Student: How can a small helical binder grip a sheet of strands where greasy side chains lie among acidic ones?

Tutor: It has to cover the greasy parts without leaving polar groups stranded. That is the problem posed by this DUF5666 domain-containing protein from a Gammaproteobacteria bacterium. All structures and binding outcomes here are computed predictions, not laboratory measurements.

Student: The target's sequence is: MECLPRPILTFIGIAALGVATDTSAHHSVAGQYDPSNPVTVEGTIVEVLMRNPHSRIHLDITDDAGDTQTWTLEMDDVEDMAEQGVTSETLLVGDEIVVLGFPARDGSRLLHIESFQRPSDGLEYEDD

The starting minibinder, our first template, is: QREEIDEALASLTPDERREFEAEYTRQARQYLANSPNRSPGIIAQVLLFLMKVIAKRILRERRRRQ

The two are predicted to dock like this:
């Protein structure tokens, strides 16, 4: 009955399919997160921190076993988010969102944004 | 919205379409397993969103490899 944590937890982080750049001089999303293994999660926003160079959204995500854990979703800068309608006035604590994101390679409860949707009204964000 | 999805899917090569189908199936199953009580309309909207973003991710990876 704990079956699901594993799939979702798929964080299996696995997949790390080899870092595309091995030069240590580059800072990239792929250095901290595994873009070859995106995951989809649904969570409830518990905090929205609009900050440069990266905003953060804290999400409560409940797994199949009914356990709720708080995850951090690393976003882009405030201006990029606002261009798509995502601000501290439009994305609020208590909102439910579906996120496609890249898990952290170190197994922590950290995701880097690729896209999200708030299904209640269709608000979307895409990292480009 | 549906037009954007259709355009993205139409542009995939056969190999990319196989990758899309595998990834969409995986992500959709994961979403559905964790959302058993959502209304059908919400589910349909999320599944369309997943199609769009997964197809666009594959197209973005194509550009990076050039």
């Amino acid at each position: 009955m704990e079956c699901l944590p594993r799939p979702i937890l798929t964080f299996i982080g696995i997949a790390a399919l080899g870092v595309a750049t091995d030069t240590s001089a580059h800072h990239s999303v792929a250095g901290q997160y595994d873009p070859s293994n995106p995951v989809t999660v649904e969570g409830t926003i518990v905090e929205v921190l609009m900050r440069n160079p990266h905003s953060r959204i804290h999400l409560d995500i409940t797994d199949d076993a009914g356990d709720t854990q708080t995850w951090t979703l690393e976003m882009d800068d405030v201006e990029d988010m606002a261009e798509q309608g995502v601000t501290s006035e439009t994305l609020l604590v208590g909102d439910e969102i579906v996120v496609l994101g890249f898990p952290a390679r170190d197994g922590s409860r950290l995701l880097h944004i690729e896209s999200f949707q708030r299904p209640s009204d269709g608000l979307e964000y895409e990292d480009d | 919205q549906r037009e954007e999805i259709d355009e993205a899917l139409a542009s995939l090569t056969p190999d990319e379409r196989r990758e899309f189908e595998a990834e969409y199936t995986r992500q959709a199953r994961q979403y559905l397993a964790n959302s058993p009580n959502r209304s059908p309309g919400i589910i349909a909207q999320v599944l369309l969103f997943l199609m769009k973003v997964i197809a666009k991710r594959i197209l973005r990876e194509r550009r990076r490899r050039q």

Each swap alters the binder, and each variant is compared with the template, the best design so far. What about F49K+R60Y, both in helix 3?

Tutor: F49 packs against target S115, F116, Q117 and E124, and R60 forms a salt bridge with target E114. The variant ranks far worse, with no reliable bound structure. Losing either the ring or the charge pair could be responsible.

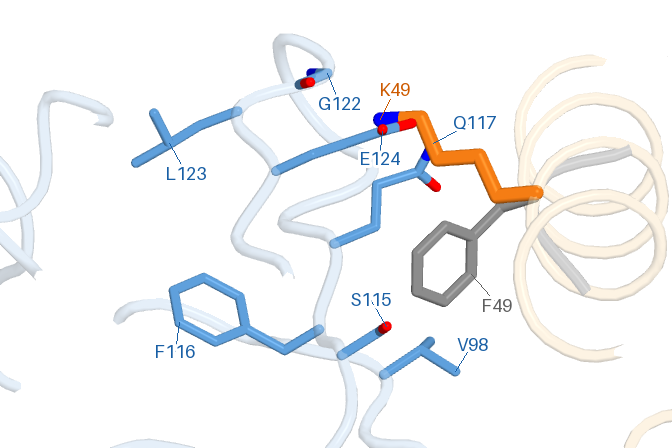
F49K is overlaid on the earlier pose near target S115, F116, Q117 and E124, with the old side chain gray, the new orange and target residues blue. Dashes in these pictures mark polar contacts in a single prediction; the discussion ignores those that don't recur across predictions.

Student: And V53K+R60N?

Tutor: V53, also in helix 3, rests on target L100 and S115, while R60 pairs with E114. Predicted affinity is lower, and the binder's placement is uncertain. Lysine may suit the leucine poorly, but the arginine's charge goes too.

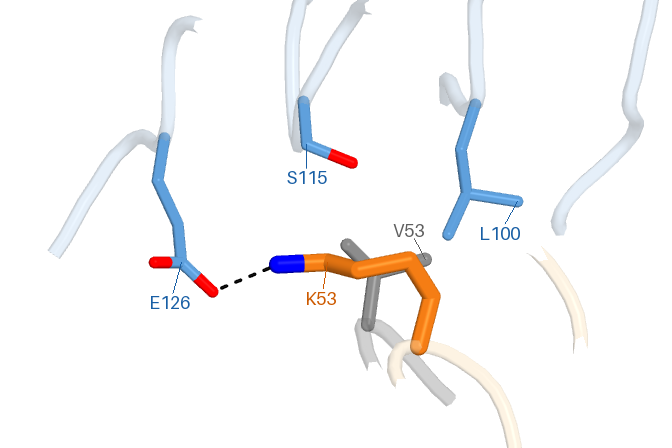
V53K is shown with target L100, S115 and E126.

Student: What about R38E+V53T+R60Y?

Tutor: Besides those same two positions, this changes loop residue R38, which pairs with target E42 and E96. It scores below the template, again without a trustworthy pose. Charge repulsion at 38 is plausible, though no swap is isolated.

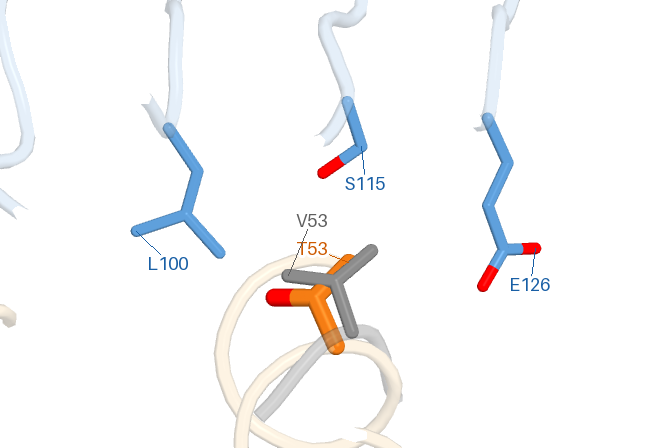
V53T appears beside target L100, S115 and E126.

Student: What does F49K do alone?

Tutor: It removes the ring lying across target residues 115 to 117 and E124. Predicted affinity is far lower, and no dependable complex emerges. This swap suffices for a large loss, probably because a slim, charged chain cannot replace a broad nonpolar face.

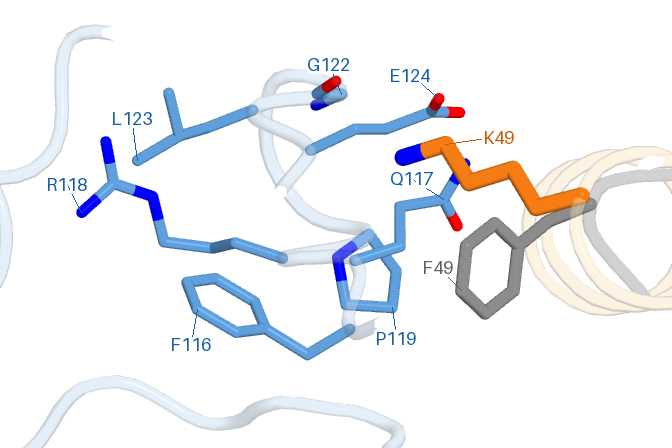
F49K is overlaid on the earlier pose near target F116, Q117 and E124.

Student: And I42T?

Tutor: I42, in helix 3, leans on target P119. The variant ranks about the same, so the template stays. Threonine keeps that contact, suggesting isoleucine is not essential. Salt bridges from binder R38 to target E96 and binder R57 to target E114 disappear without evident cost.

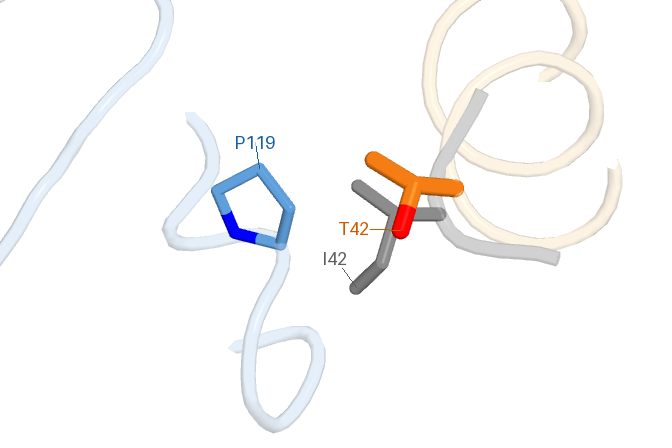
I42T sits beside target P119.

Student: How about F49W?

Tutor: The phenylalanine covers target S115, F116, Q117 and E124. This swap is expected to enhance affinity greatly, and it enters the template. Tryptophan keeps those contacts, reaches target V98, V99 and L100, and hydrogen bonds to S115. Its larger ring likely helps by spanning neighboring strands.

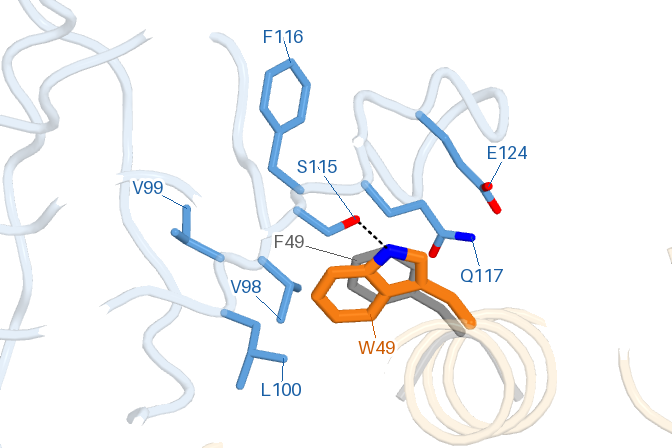
F49W is shown among target V98, V99, L100, S115, F116, Q117 and E124.

Student: What happens with R38H+I42N+V46A?

Tutor: R38 now pairs only with target E42, I42 touches target P119, and V46 in helix 3 packs on target V98 and P119. The variant ranks lower. Histidine hydrogen bonds to E42 and asparagine still meets P119, but alanine only grazes its neighbors. Binder Q45 loses its bond to the P119 backbone, and V53 leaves L100. Looser packing may contribute, along with the lost salt bridge.

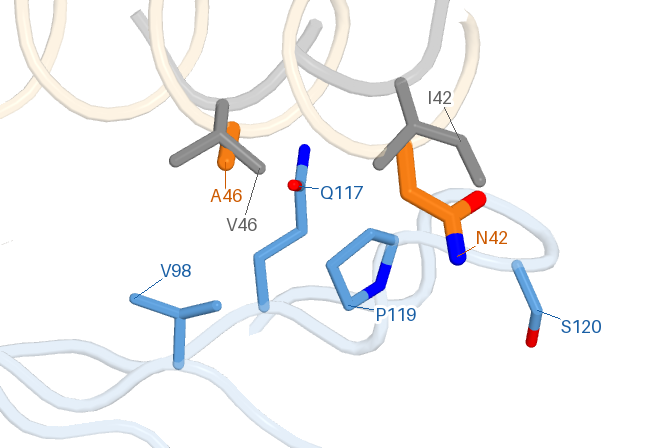
V46A and I42N appear with target V98, Q117 and P119.

Student: And I42Y+Q45I+W49L?

Tutor: In helix 3, I42 touches target P119, Q45 packs on target Q117 and bonds to the P119 backbone, and W49 spans the strands. The variant scores far below the template and has no credible pose. Losing the large ring is my suspect, although the other swaps could matter.

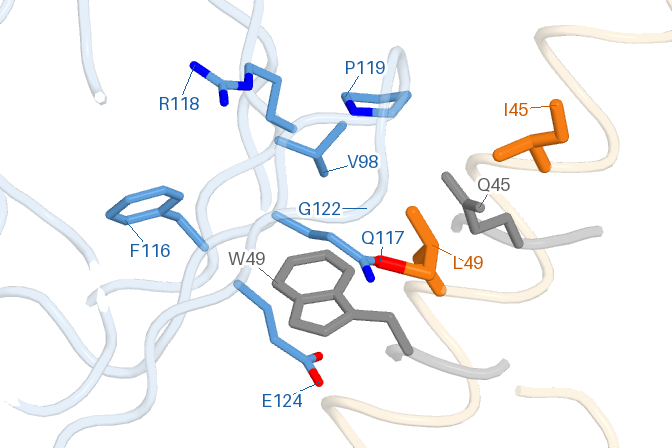
W49L and Q45I are shown near target V98, F116, Q117, P119 and E124.

Student: What about Q27N+Q30M+R57D?

Tutor: In helix 2, Q27 hydrogen bonds to target T40 and the backbone of P38 and T40, and packs on V39 and L100. Q30 also bonds to the T40 backbone. R57, in helix 3, bonds to the target P35 backbone and touches P38 and E114. Together the swaps are expected to reduce affinity. The shorter asparagine keeps only T40, methionine merely packs there, and aspartate brings a like charge near E114. Both lost bonds and repulsion could contribute.

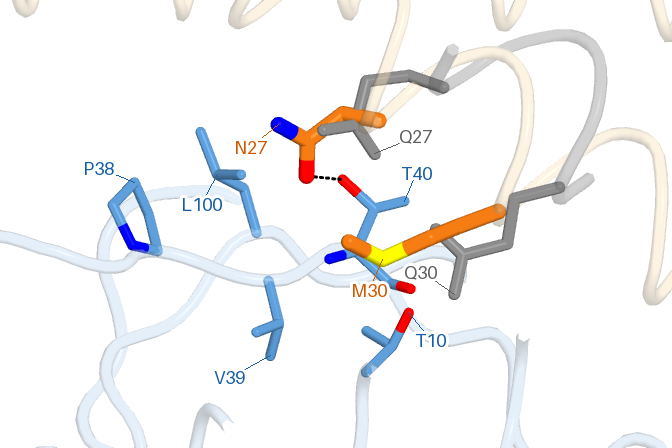
Q27N and Q30M appear with target P38, V39, T40 and L100.

Student: And R38Q+K56P?

Tutor: R38 forms a salt bridge with target E42, and K56 in helix 3 forms one with target E126. This variant ranks worse. Glutamine hardly reaches E42, proline makes no lasting contact, and binder V53 slips off L100. Both charge pairs vanish, and proline may also distort the helix.

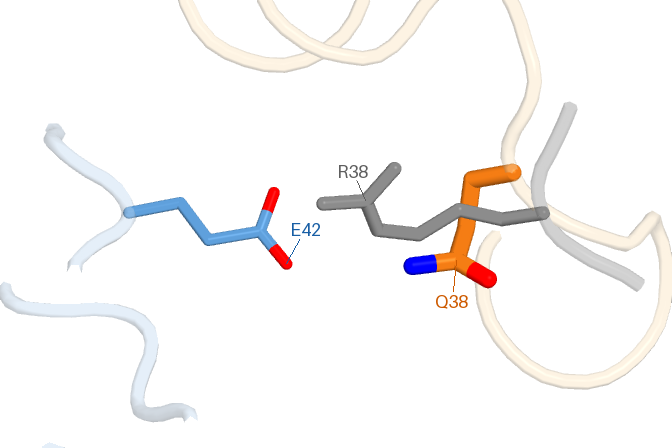
R38Q is shown beside target E42.

Student: What does V53I do?

Tutor: The valine sits against target L100 and S115. Predicted affinity is essentially unchanged, and the template keeps valine. Isoleucine holds both contacts and adds target E126, so there seems to be room for an extra carbon but little reward.

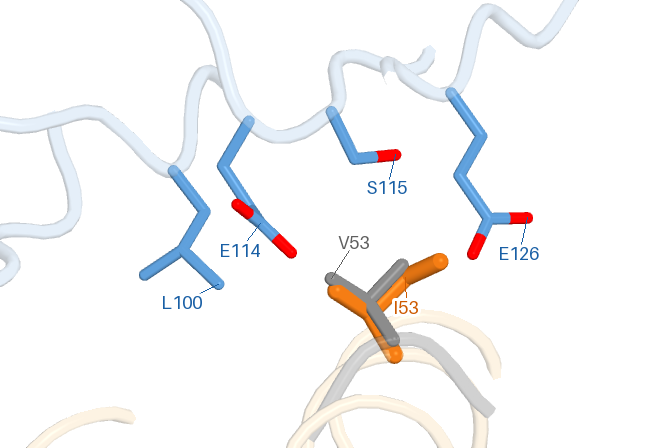
V53I appears with target L100, S115 and E126.

Student: And Y31E?

Tutor: Y31, in helix 2, packs against target V98. The variant ranks far lower. Glutamate still touches V98 but lies near the acidic target E42. Binder V46 loses V98 and Q30 loses its T40 bond, while R38 gains P119. Trading a ring for a repelling charge probably unsettles this region.

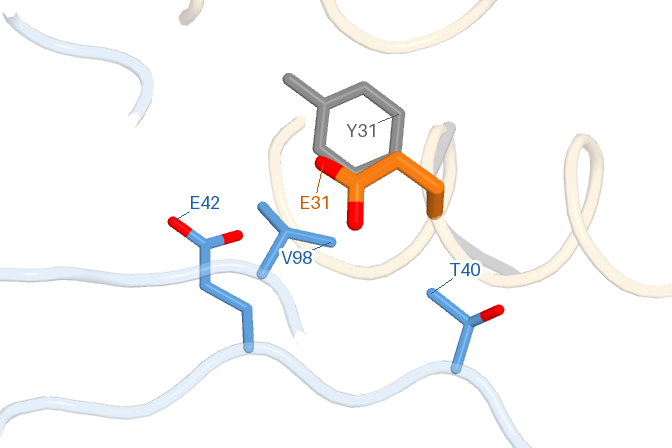
Y31E is shown near target T40, E42 and V98, with the old binder overlaid on the new pose.

Student: How about Q27R?

Tutor: Q27 makes those hydrogen bonds to target P38 and T40 while touching V39 and L100. The swap is expected to reduce affinity sharply. Arginine packs on P38 and L100 and pairs with target E114, but the hydrogen bonds go, and binder W49 loses V99. A new salt bridge apparently cannot replace an amide fitted to the strand's backbone.

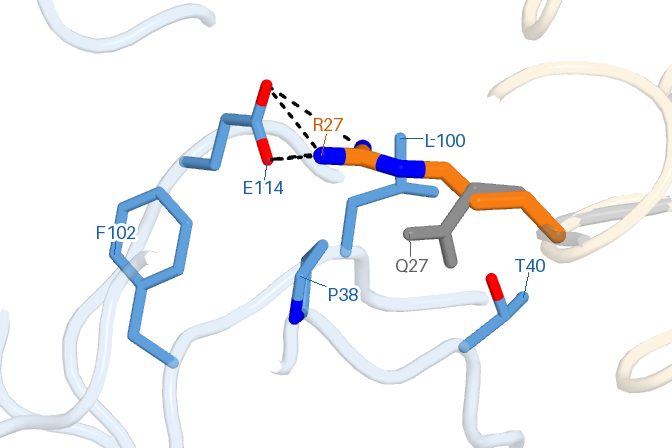
Q27R is shown near target P38, T40, L100 and E114, with the old binder overlaid on the new pose.

Student: And N34Q+I42R?

Tutor: N34, in helix 2, just brushes target D64, and I42 rests on target P119. Predicted affinity is higher, and both swaps join the template. The longer glutamine bonds to the backbone of target T40 and E42 and packs on V41. Arginine keeps P119 and pairs with target E42 and E96. Binder Q30 and L50 gain packing, though W49 loses its S115 bond. Either added reach or complementary charge could explain the gain.

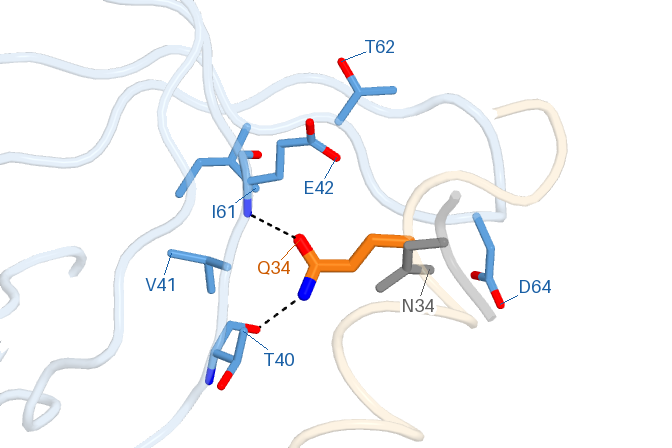
N34Q appears with target T40, V41, E42 and D64.

Student: What about E23A+Q30I+Y31W?

Tutor: Binder E23 scarcely meets target P38, Q30 touches V39 and bonds to the T40 backbone, and Y31 packs on V98. The variant scores above the template and replaces it. Alanine has no stable contact, isoleucine keeps V39, and tryptophan covers T40 and V98 while hydrogen bonding to target E42. Binder Q34 trades its T40 backbone bond for one to T62, L50 leaves T40, and W49 regains its S115 bond. The larger ring may help, but the three swaps share the credit.

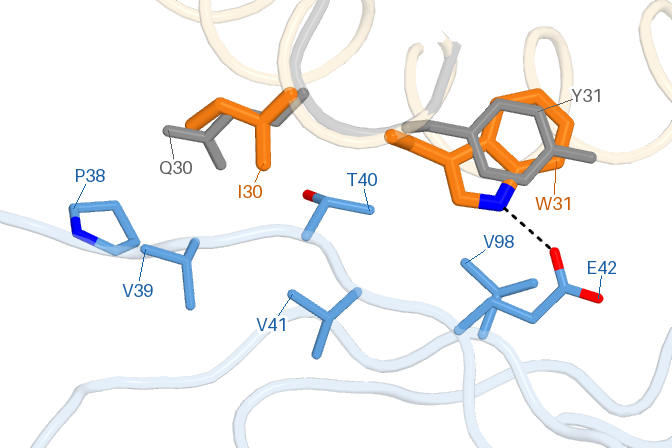
Y31W and Q30I are shown with target V39, T40, E42 and V98.

Student: And S35P+K52R?

Tutor: Loop residue S35 has no persistent target contact in this template, and K52 in helix 3 pairs with target E124. The variant ranks about level, so neither swap is kept. Proline touches target T62, arginine preserves the salt bridge, and binder W49 picks up L100. The added contacts bring no clear benefit.

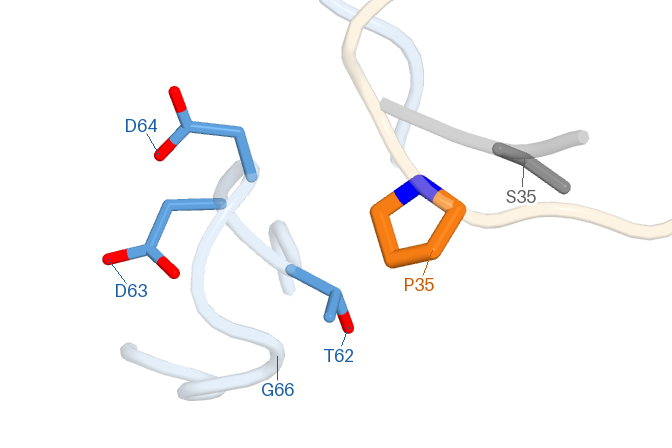
S35P sits near target T62, D63 and D64.

Student: What happens with W31H+W49T+R57I?

Tutor: Both tryptophans touch target V98, with W31 bonding to E42 and W49 to S115. R57 engages target P35, F102 and E114. Predicted affinity is much lower, with no convincing bound arrangement. Shedding two large rings and a charge together probably removes too much of the interface.

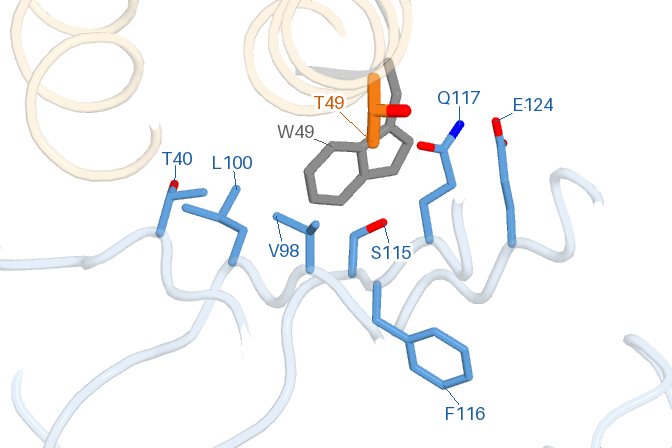
W49T is overlaid on the earlier pose near target V98, S115, F116, Q117 and E124.

Student: Which design comes out best overall?

Tutor: The one carrying E23A+Q30I+Y31W+N34Q+I42R+F49W. It ranks far better than the start, with a confidently predicted interface. Its sequence is: QREEIDEALASLTPDERREFEAAYTRQARIWLAQSPNRSPGRIAQVLLWLMKVIAKRILRERRRRQ

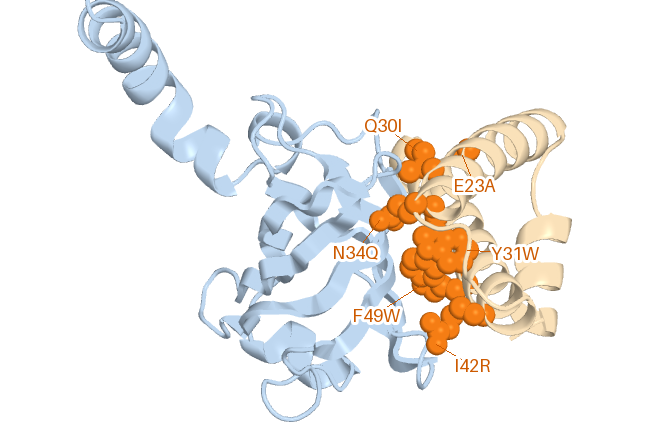
The final complex shows the target in pale blue, the binder in pale orange and side chains changed from the start as orange spheres.

Student: So what does this target want from a binder?

Tutor: The predictions most clearly favor a large aromatic at binder position 49, with tryptophan best among those tried, and glutamine at 27 to bond with the target backbone at P38 and T40. Position 31 appears to want a ring over target V98. Valine suits 46 and either valine or isoleucine suits 53, covering target V98, P119 and L100.

Glutamine at 34 and arginine at 42 are favored as a pair, although R42 retains only its P119 contact in the final model. Basic residues at 38, 52, 56, 57 and 60 meet target E42, E124, E126 and E114, but their individual worth is untested. The predictions argue against lysine at 49, arginine at 27 and glutamate at 31, and more tentatively against other acids facing the target's glutamates, shrinking 46 or 49, and proline within helix 3.